The target, putative phosphoesterase ABC1741 from Shouchella clausii, poses a problem of mixed chemistry. The site sets greasy and aromatic side chains among charges and exposed loop backbone, so a binder must cover the oily patches without stranding polar groups away from water.

Target sequence: MNYSIVMFPSKPFQDTANGYRRRYDAHYANIPPHITLKERFSIAEEERSKIIKALRTIGQTHKPIAIDVYKVDTFYPQSTTIYYKIKENDRLLALYEALHRDPFPRKRAHPVFVPHITIAQGLPQSEHADIVGQLKMIDVSHQETIDRFQLLKQLDNGSWAVYETFLLEGD

Starting design, an 80-residue minibinder: GDYDSPDSAADFFYQILYKLFLELVRITEKKTGSPRVSLDAFKKYVKEVLSAKYPHVLSHLSDSTLAIQFKYMLEEEGLN

All structures and binding outcomes here come from computer prediction, with nothing measured at the bench. Each mutant is built on the running best and compared with it. Swaps are always in the binder, and the residues they touch belong to the target.

## Mutant 1

Problem: Binder D4 has no steady contact. In helix 4, Q69 hydrogen-bonds to the backbone of target H110 and P111, while Y72 meets E97 and H110. What does D4→F + Q69→H + Y72→I do?

Solution: The trio is predicted to be neutral, and the starting design stays. The model cannot place this mutant reliably, so contacts offer no explanation.

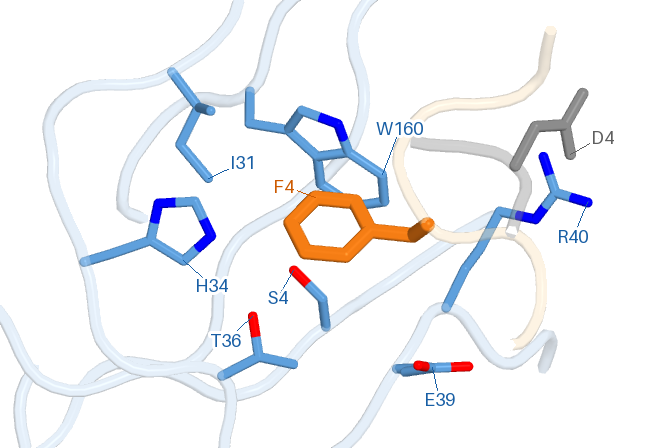
D4→F near target H34, T36 and W160, with the old side chain gray, the new one orange and target residues blue. In every panel, a dashed line is a polar contact in that particular model; some don't hold up in repeat predictions, and the text doesn't count them.

## Mutant 2

Problem: Binder D7 lacks a steady partner, F12 rests on target Q78, and Q69 holds the H110 loop. How does D7→Q + F12→L + Q69→I fare?

Solution: Predicted binding is about unchanged, and the swaps are dropped. The pose is again too uncertain to interpret.

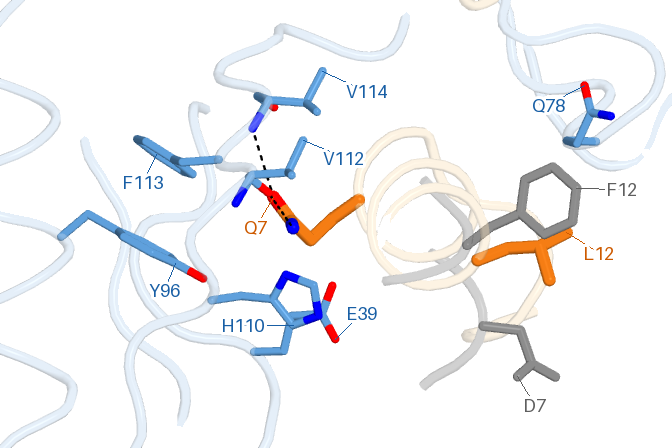
D7→Q + F12→L near target E39, Q78 and V112, with the old binder laid onto the new pose.

## Mutant 3

Problem: Binder I68, in helix 4, lies against L93 and E97 on a target helix. Does the isomer swap I68→L matter?

Solution: It is predicted to boost binding and becomes the running best. L68 keeps both partners and adds Y96, perhaps because branching farther from the backbone fits this surface better.

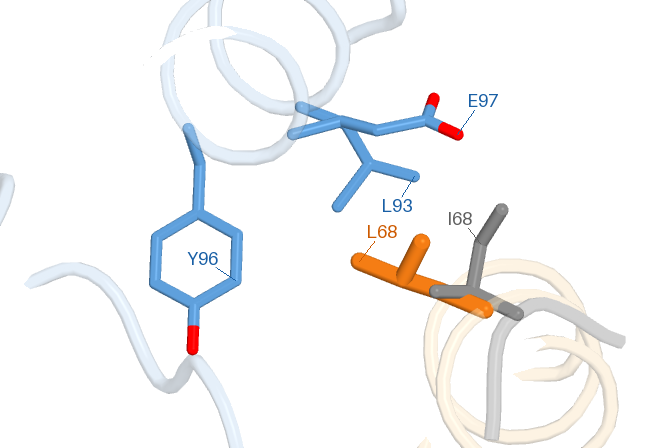
I68→L beside target L93, Y96 and E97.

## Mutant 4

Problem: Binder loop residue D4 now hydrogen-bonds to target H34 and T36, and Y72 touches H110. What follows from D4→F + Y72→I?

Solution: This mutant is slightly less likely to bind, by the model, and is set aside. F4 trades the hydrogen bonds for packing against H27, N30, I31 and W160, while I72 stays on H110. The binder also shifts, and neither swap can be blamed alone.

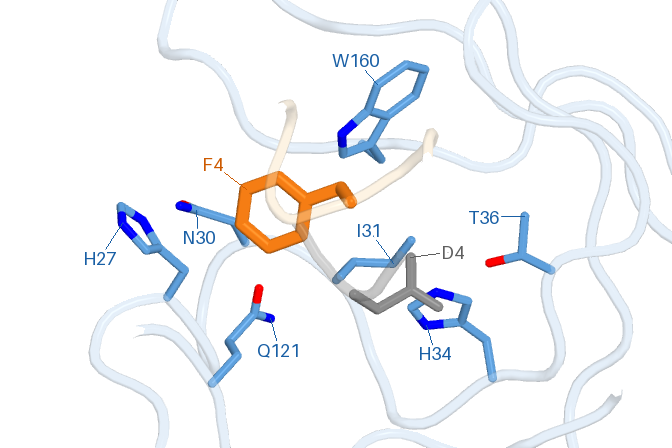
D4→F among target H27, N30, I31, H34, T36 and W160.

## Mutant 5

Problem: Binder F13, in helix 1, nestles among target F75, Q78, V112 and V114. What happens with F13→L?

Solution: The swap is predicted to diminish binding, so F13 stays. No dependable pose emerges, but leucine may be too small to span the patch that the ring covers.

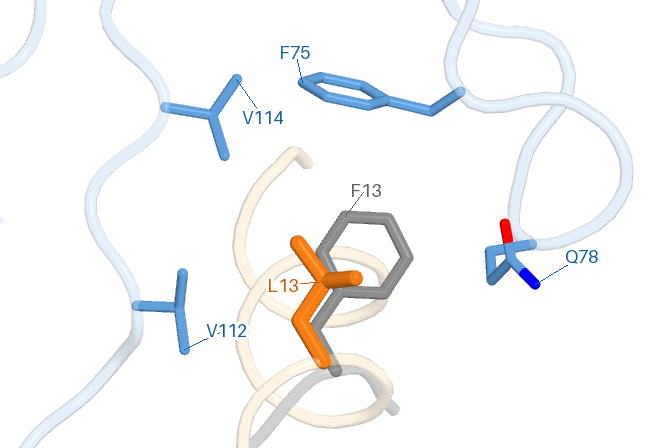
F13→L with target F75, Q78, V112 and V114.

## Mutant 6

Problem: In binder helix 1, A9 touches target F75 and A10 touches P111. What comes of growing one and shrinking the other, A9→I + A10→G?

Solution: The pair is predicted to be beneficial, and both carry forward. I9 reaches F75 and Q78, while G10 makes a backbone-to-backbone hydrogen bond with V112. Glycine plausibly lets the chains approach as isoleucine fills space alongside, though their shares cannot be separated.

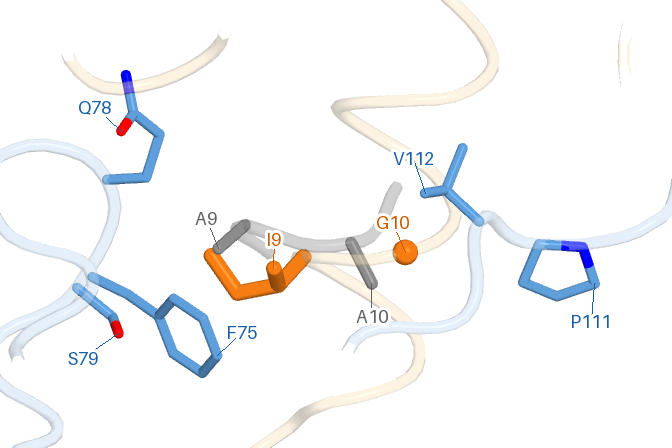
A9→I + A10→G near target F75, Q78, P111 and V112.

## Mutant 7

Problem: Binder L68 sits against target L93 and E97. What does a positive charge, L68→K, do here?

Solution: The model finds it neutral, and leucine remains. K68 forms a salt bridge with E97 but leaves L93, so charge pairing may roughly repay the lost packing.

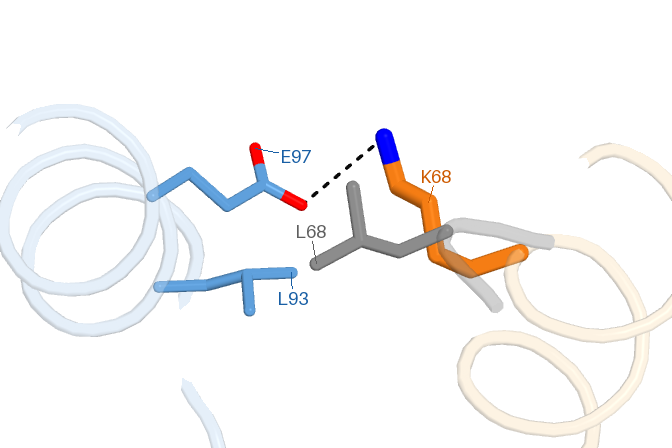
L68→K beside target L93 and E97.

## Mutant 8

Problem: Binder loop residue D7 has no lasting contact. Does removing its charge with D7→N change anything?

Solution: The mutant is about as likely to bind, by the model, and is not kept. N7 settles against target E39, a contact that apparently adds little.

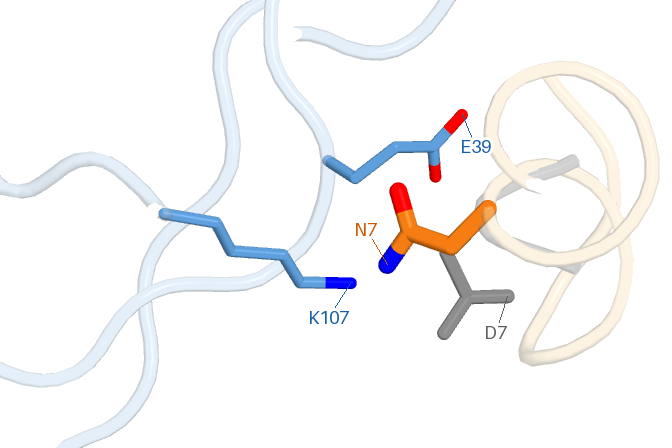
D7→N near target E39 and K107.

## Mutant 9

Problem: Binder loop residue P6 has no steady partner, while Q69 bonds to the backbone of target H110 and leans on V112. What about P6→N + Q69→V?

Solution: The combination is predicted to be deleterious and is discarded. N6 finds E39 and H116, but V69, touching P111, has no polar side chain to bond with. The binder moves and its G10 loses the bond to V112. Losing both backbone links may be the cost.

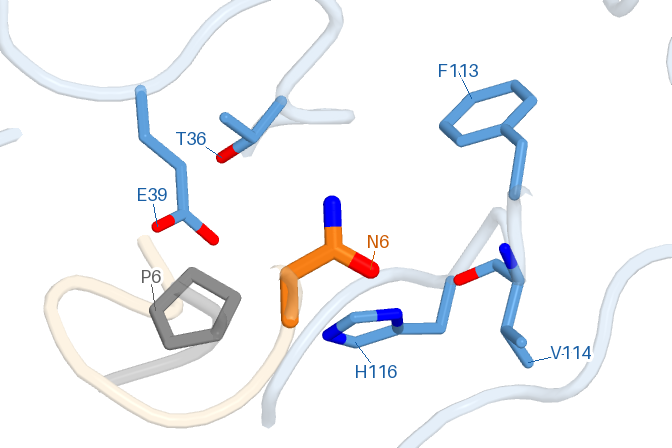
P6→N near target E39, V114 and H116.

## Mutant 10

Problem: Binder Y72 rests on target H110. What is the effect of deleting its hydroxyl with Y72→F?

Solution: This small swap is predicted to boost binding greatly, giving a new running best. F72 lies against E97, R101 and H110. The hydroxyl may have been awkward to bury, keeping the ring from settling among these side chains.

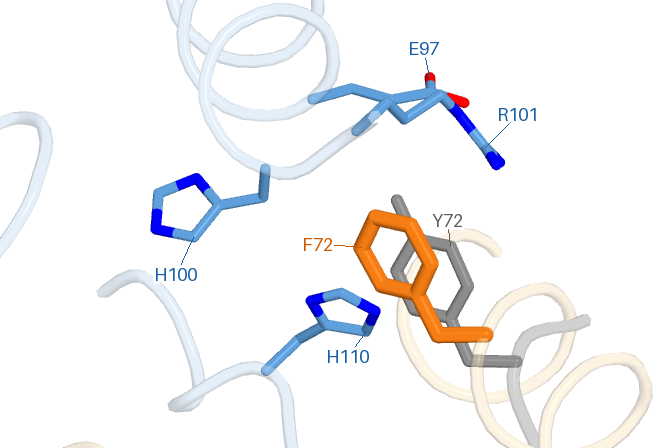
Y72→F among target E97, H100, R101 and H110.

## Mutant 11

Problem: Binder D11, in helix 1, sits near target E39, while binder P6 and R26 make no regular contact. How does P6→E + D11→Y + R26→K turn out?

Solution: It is more likely to bind, by the model, and all three swaps are kept. E6 forms a salt bridge with K107, Y11 covers P111, and K26 has no steady partner. The new contacts and relief of the repulsion from E39 could each contribute.

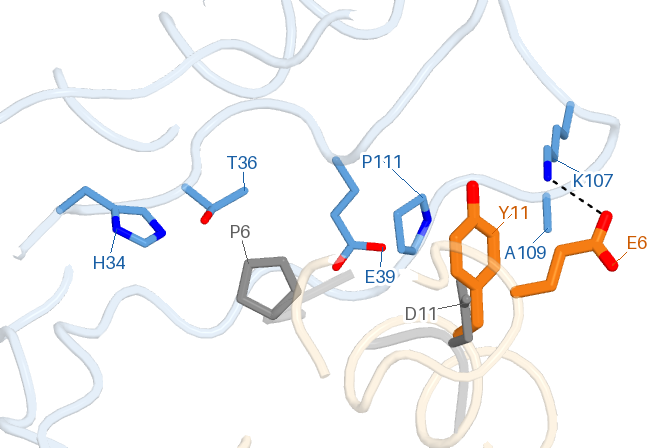
P6→E + D11→Y near target E39, K107 and P111.

## Mutant 12

Problem: Binder G10 shares a backbone hydrogen bond with target V112. What does adding a ring, G10→Y, bring?

Solution: Predicted binding diminishes, so glycine stays. Y10 keeps the bond and touches F75, P111, V112, V114 and H116, yet binder Y11 loses P111 and binder H60 loses its bond to T74. The bulk probably wins contacts at the expense of others.

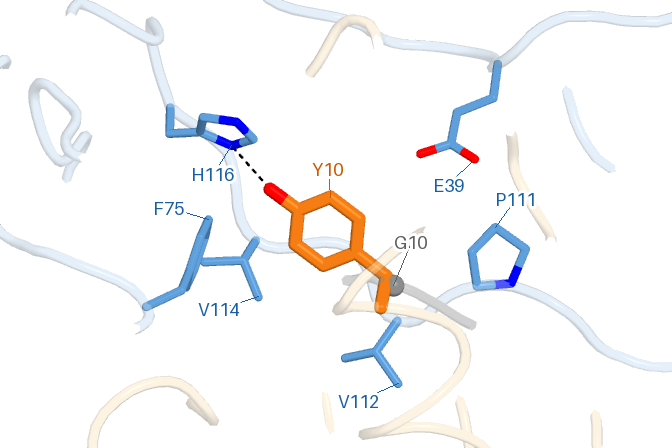
G10→Y among target F75, P111, V112, V114 and H116.

## Mutant 13

Problem: Binder L22, in helix 1, has no steady contact, and H56, in helix 3, touches target P77. What results from L22→M + H56→Y?

Solution: The prediction is neutral, and neither swap is adopted. M22 finds no partner, while Y56 spreads along T74 through Q78, hydrogen-bonding to backbone. Binder S59 and H60 lose bonds to K85 and T74, which may cancel the gain.

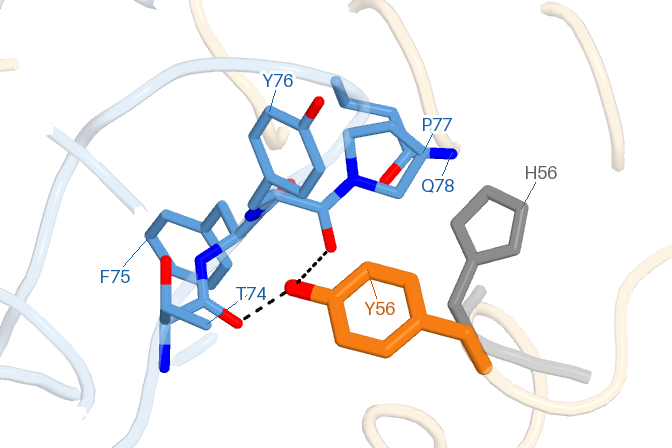
H56→Y along target T74 through Q78.

## Mutant 14

Problem: Binder I9 contacts target F75 and Q78. Does moving its branch with I9→L make a difference?

Solution: The swap is predicted to be deleterious, and I9 is retained. L9 holds F75 but misses Q78, and binder S8 loses its hydrogen bond to E39. Shape seems to matter here as well as greasiness.

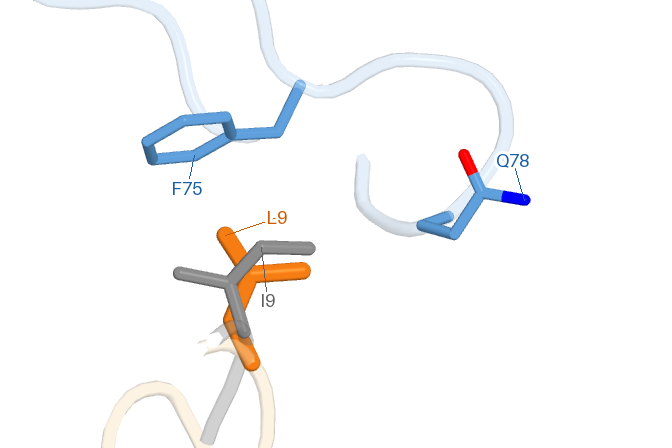
I9→L beside target F75 and Q78.

## Mutant 15

Problem: Binder I9 meets target F75 and Q78, and F72 meets E97, R101 and H110. What if both shrink, as I9→V + F72→T?

Solution: The mutant is far less likely to bind, by the model, and is dropped. V9 keeps both partners, whereas T72 touches A109 and bonds to H110 but gives up E97 and R101. That points to the missing ring, though neither swap is tested alone.

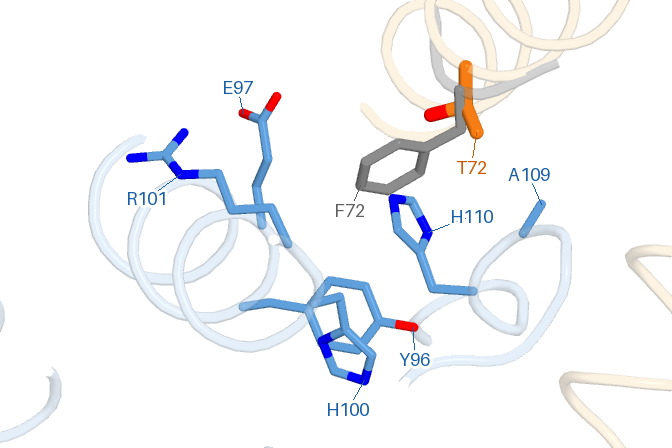
F72→T near target E97, R101, A109 and H110.

## Mutant 16

Problem: Binder loop residue Y3 rests on target W160, and H56 on P77. How does the aliphatic pair Y3→L + H56→I compare?

Solution: It is predicted to diminish binding slightly, leaving the running best in place. L3 keeps W160, adds S4, I31 and T36, and makes a backbone bond with R40, while I56 only grazes Y76 and P77. These contacts do not clearly explain the dip.

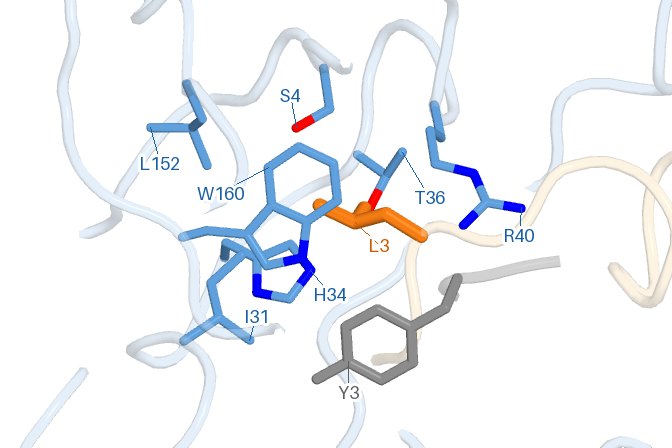
Y3→L among target S4, I31, T36, R40 and W160.

## Mutant 17

Problem: Binder Y14, in helix 1, touches target A109, L68 meets Y96 and E97, and Q69 bonds to the backbone of H110 and P111. What does Y14→Q + L68→R + Q69→Y do?

Solution: The set is predicted to be strongly deleterious and is rejected. Q14 keeps A109, R68 pairs with E88 and touches L93, and Y69 bonds to the backbone of P111 and V112. The binder shifts and loses contacts with E39, T74 and P77, perhaps to accommodate the longer side chains.

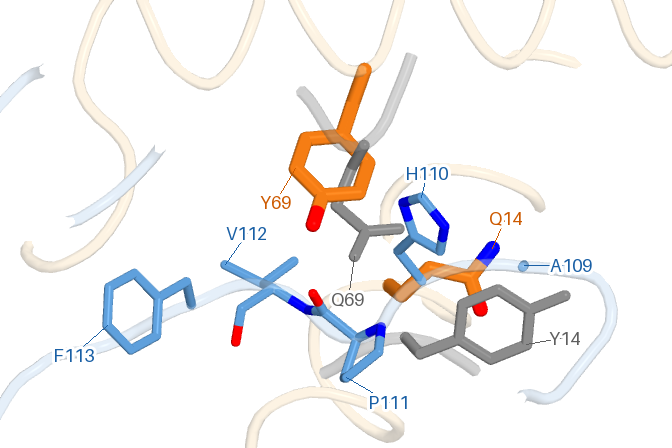
Y14→Q + Q69→Y along target A109 through F113.

## Mutant 18

Problem: Binder I9 lies on target F75 and Q78, Y11 on P111, and H56 on P77. Where does I9→A + Y11→D + H56→Y lead?

Solution: Binding becomes less likely, by the model, and the swaps are left behind. Y56 touches P77 and bonds to Q78, but A9 reaches only F75 and D11 again faces the like charge of E39. Thinner packing and renewed repulsion are plausible causes.

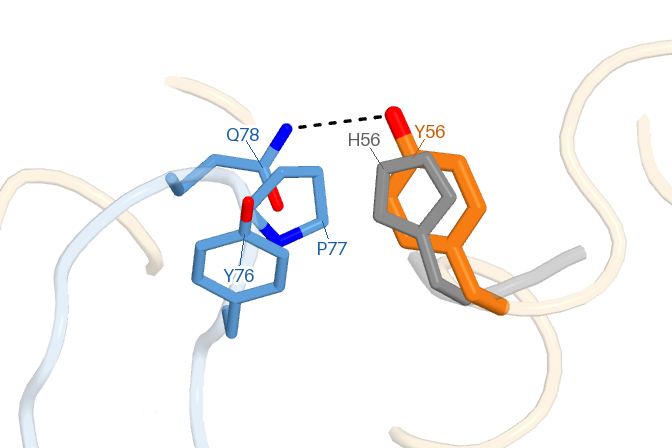
H56→Y beside target Y76, P77 and Q78.

## What this target wants

The overall best is mutant 11, which carries P6→E + A9→I + A10→G + D11→Y + R26→K + I68→L + Y72→F and is far more likely to bind than the start, by the model.

Final sequence: GDYDSEDSIGYFFYQILYKLFLELVKITEKKTGSPRVSLDAFKKYVKEVLSAKYPHVLSHLSDSTLALQFKFMLEEEGLN

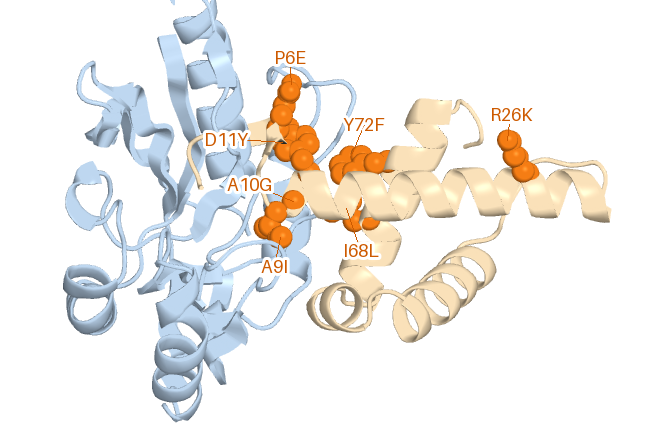
The whole final complex, with the target pale blue, the binder pale orange and side chains that differ from the start as orange spheres.

In binder helix 1, the predictions favor a close hydrophobic fit: isoleucine at 9 against target F75 and Q78, glycine at 10 against the V112 backbone, and phenylalanine at 13 over V112 and V114. Glutamate at 6 for K107 and tyrosine at 11 for P111 are favored too, though only tested as part of a group.

In helix 4, they favor phenylalanine at 72, the largest predicted gain from one swap, and leucine at 68, where lysine does about as well. Binder Q69 bonds to the target's loop backbone, and H60 in helix 3 meets T74, F75 and Y83, though neither is tested alone.

The predictions argue against bulk at binder position 10, leucine at 9 or 13, and probably an acid at 11 or a small polar residue at 72. They favor side chains that fit while preserving neighboring interactions over those that simply touch more of the target.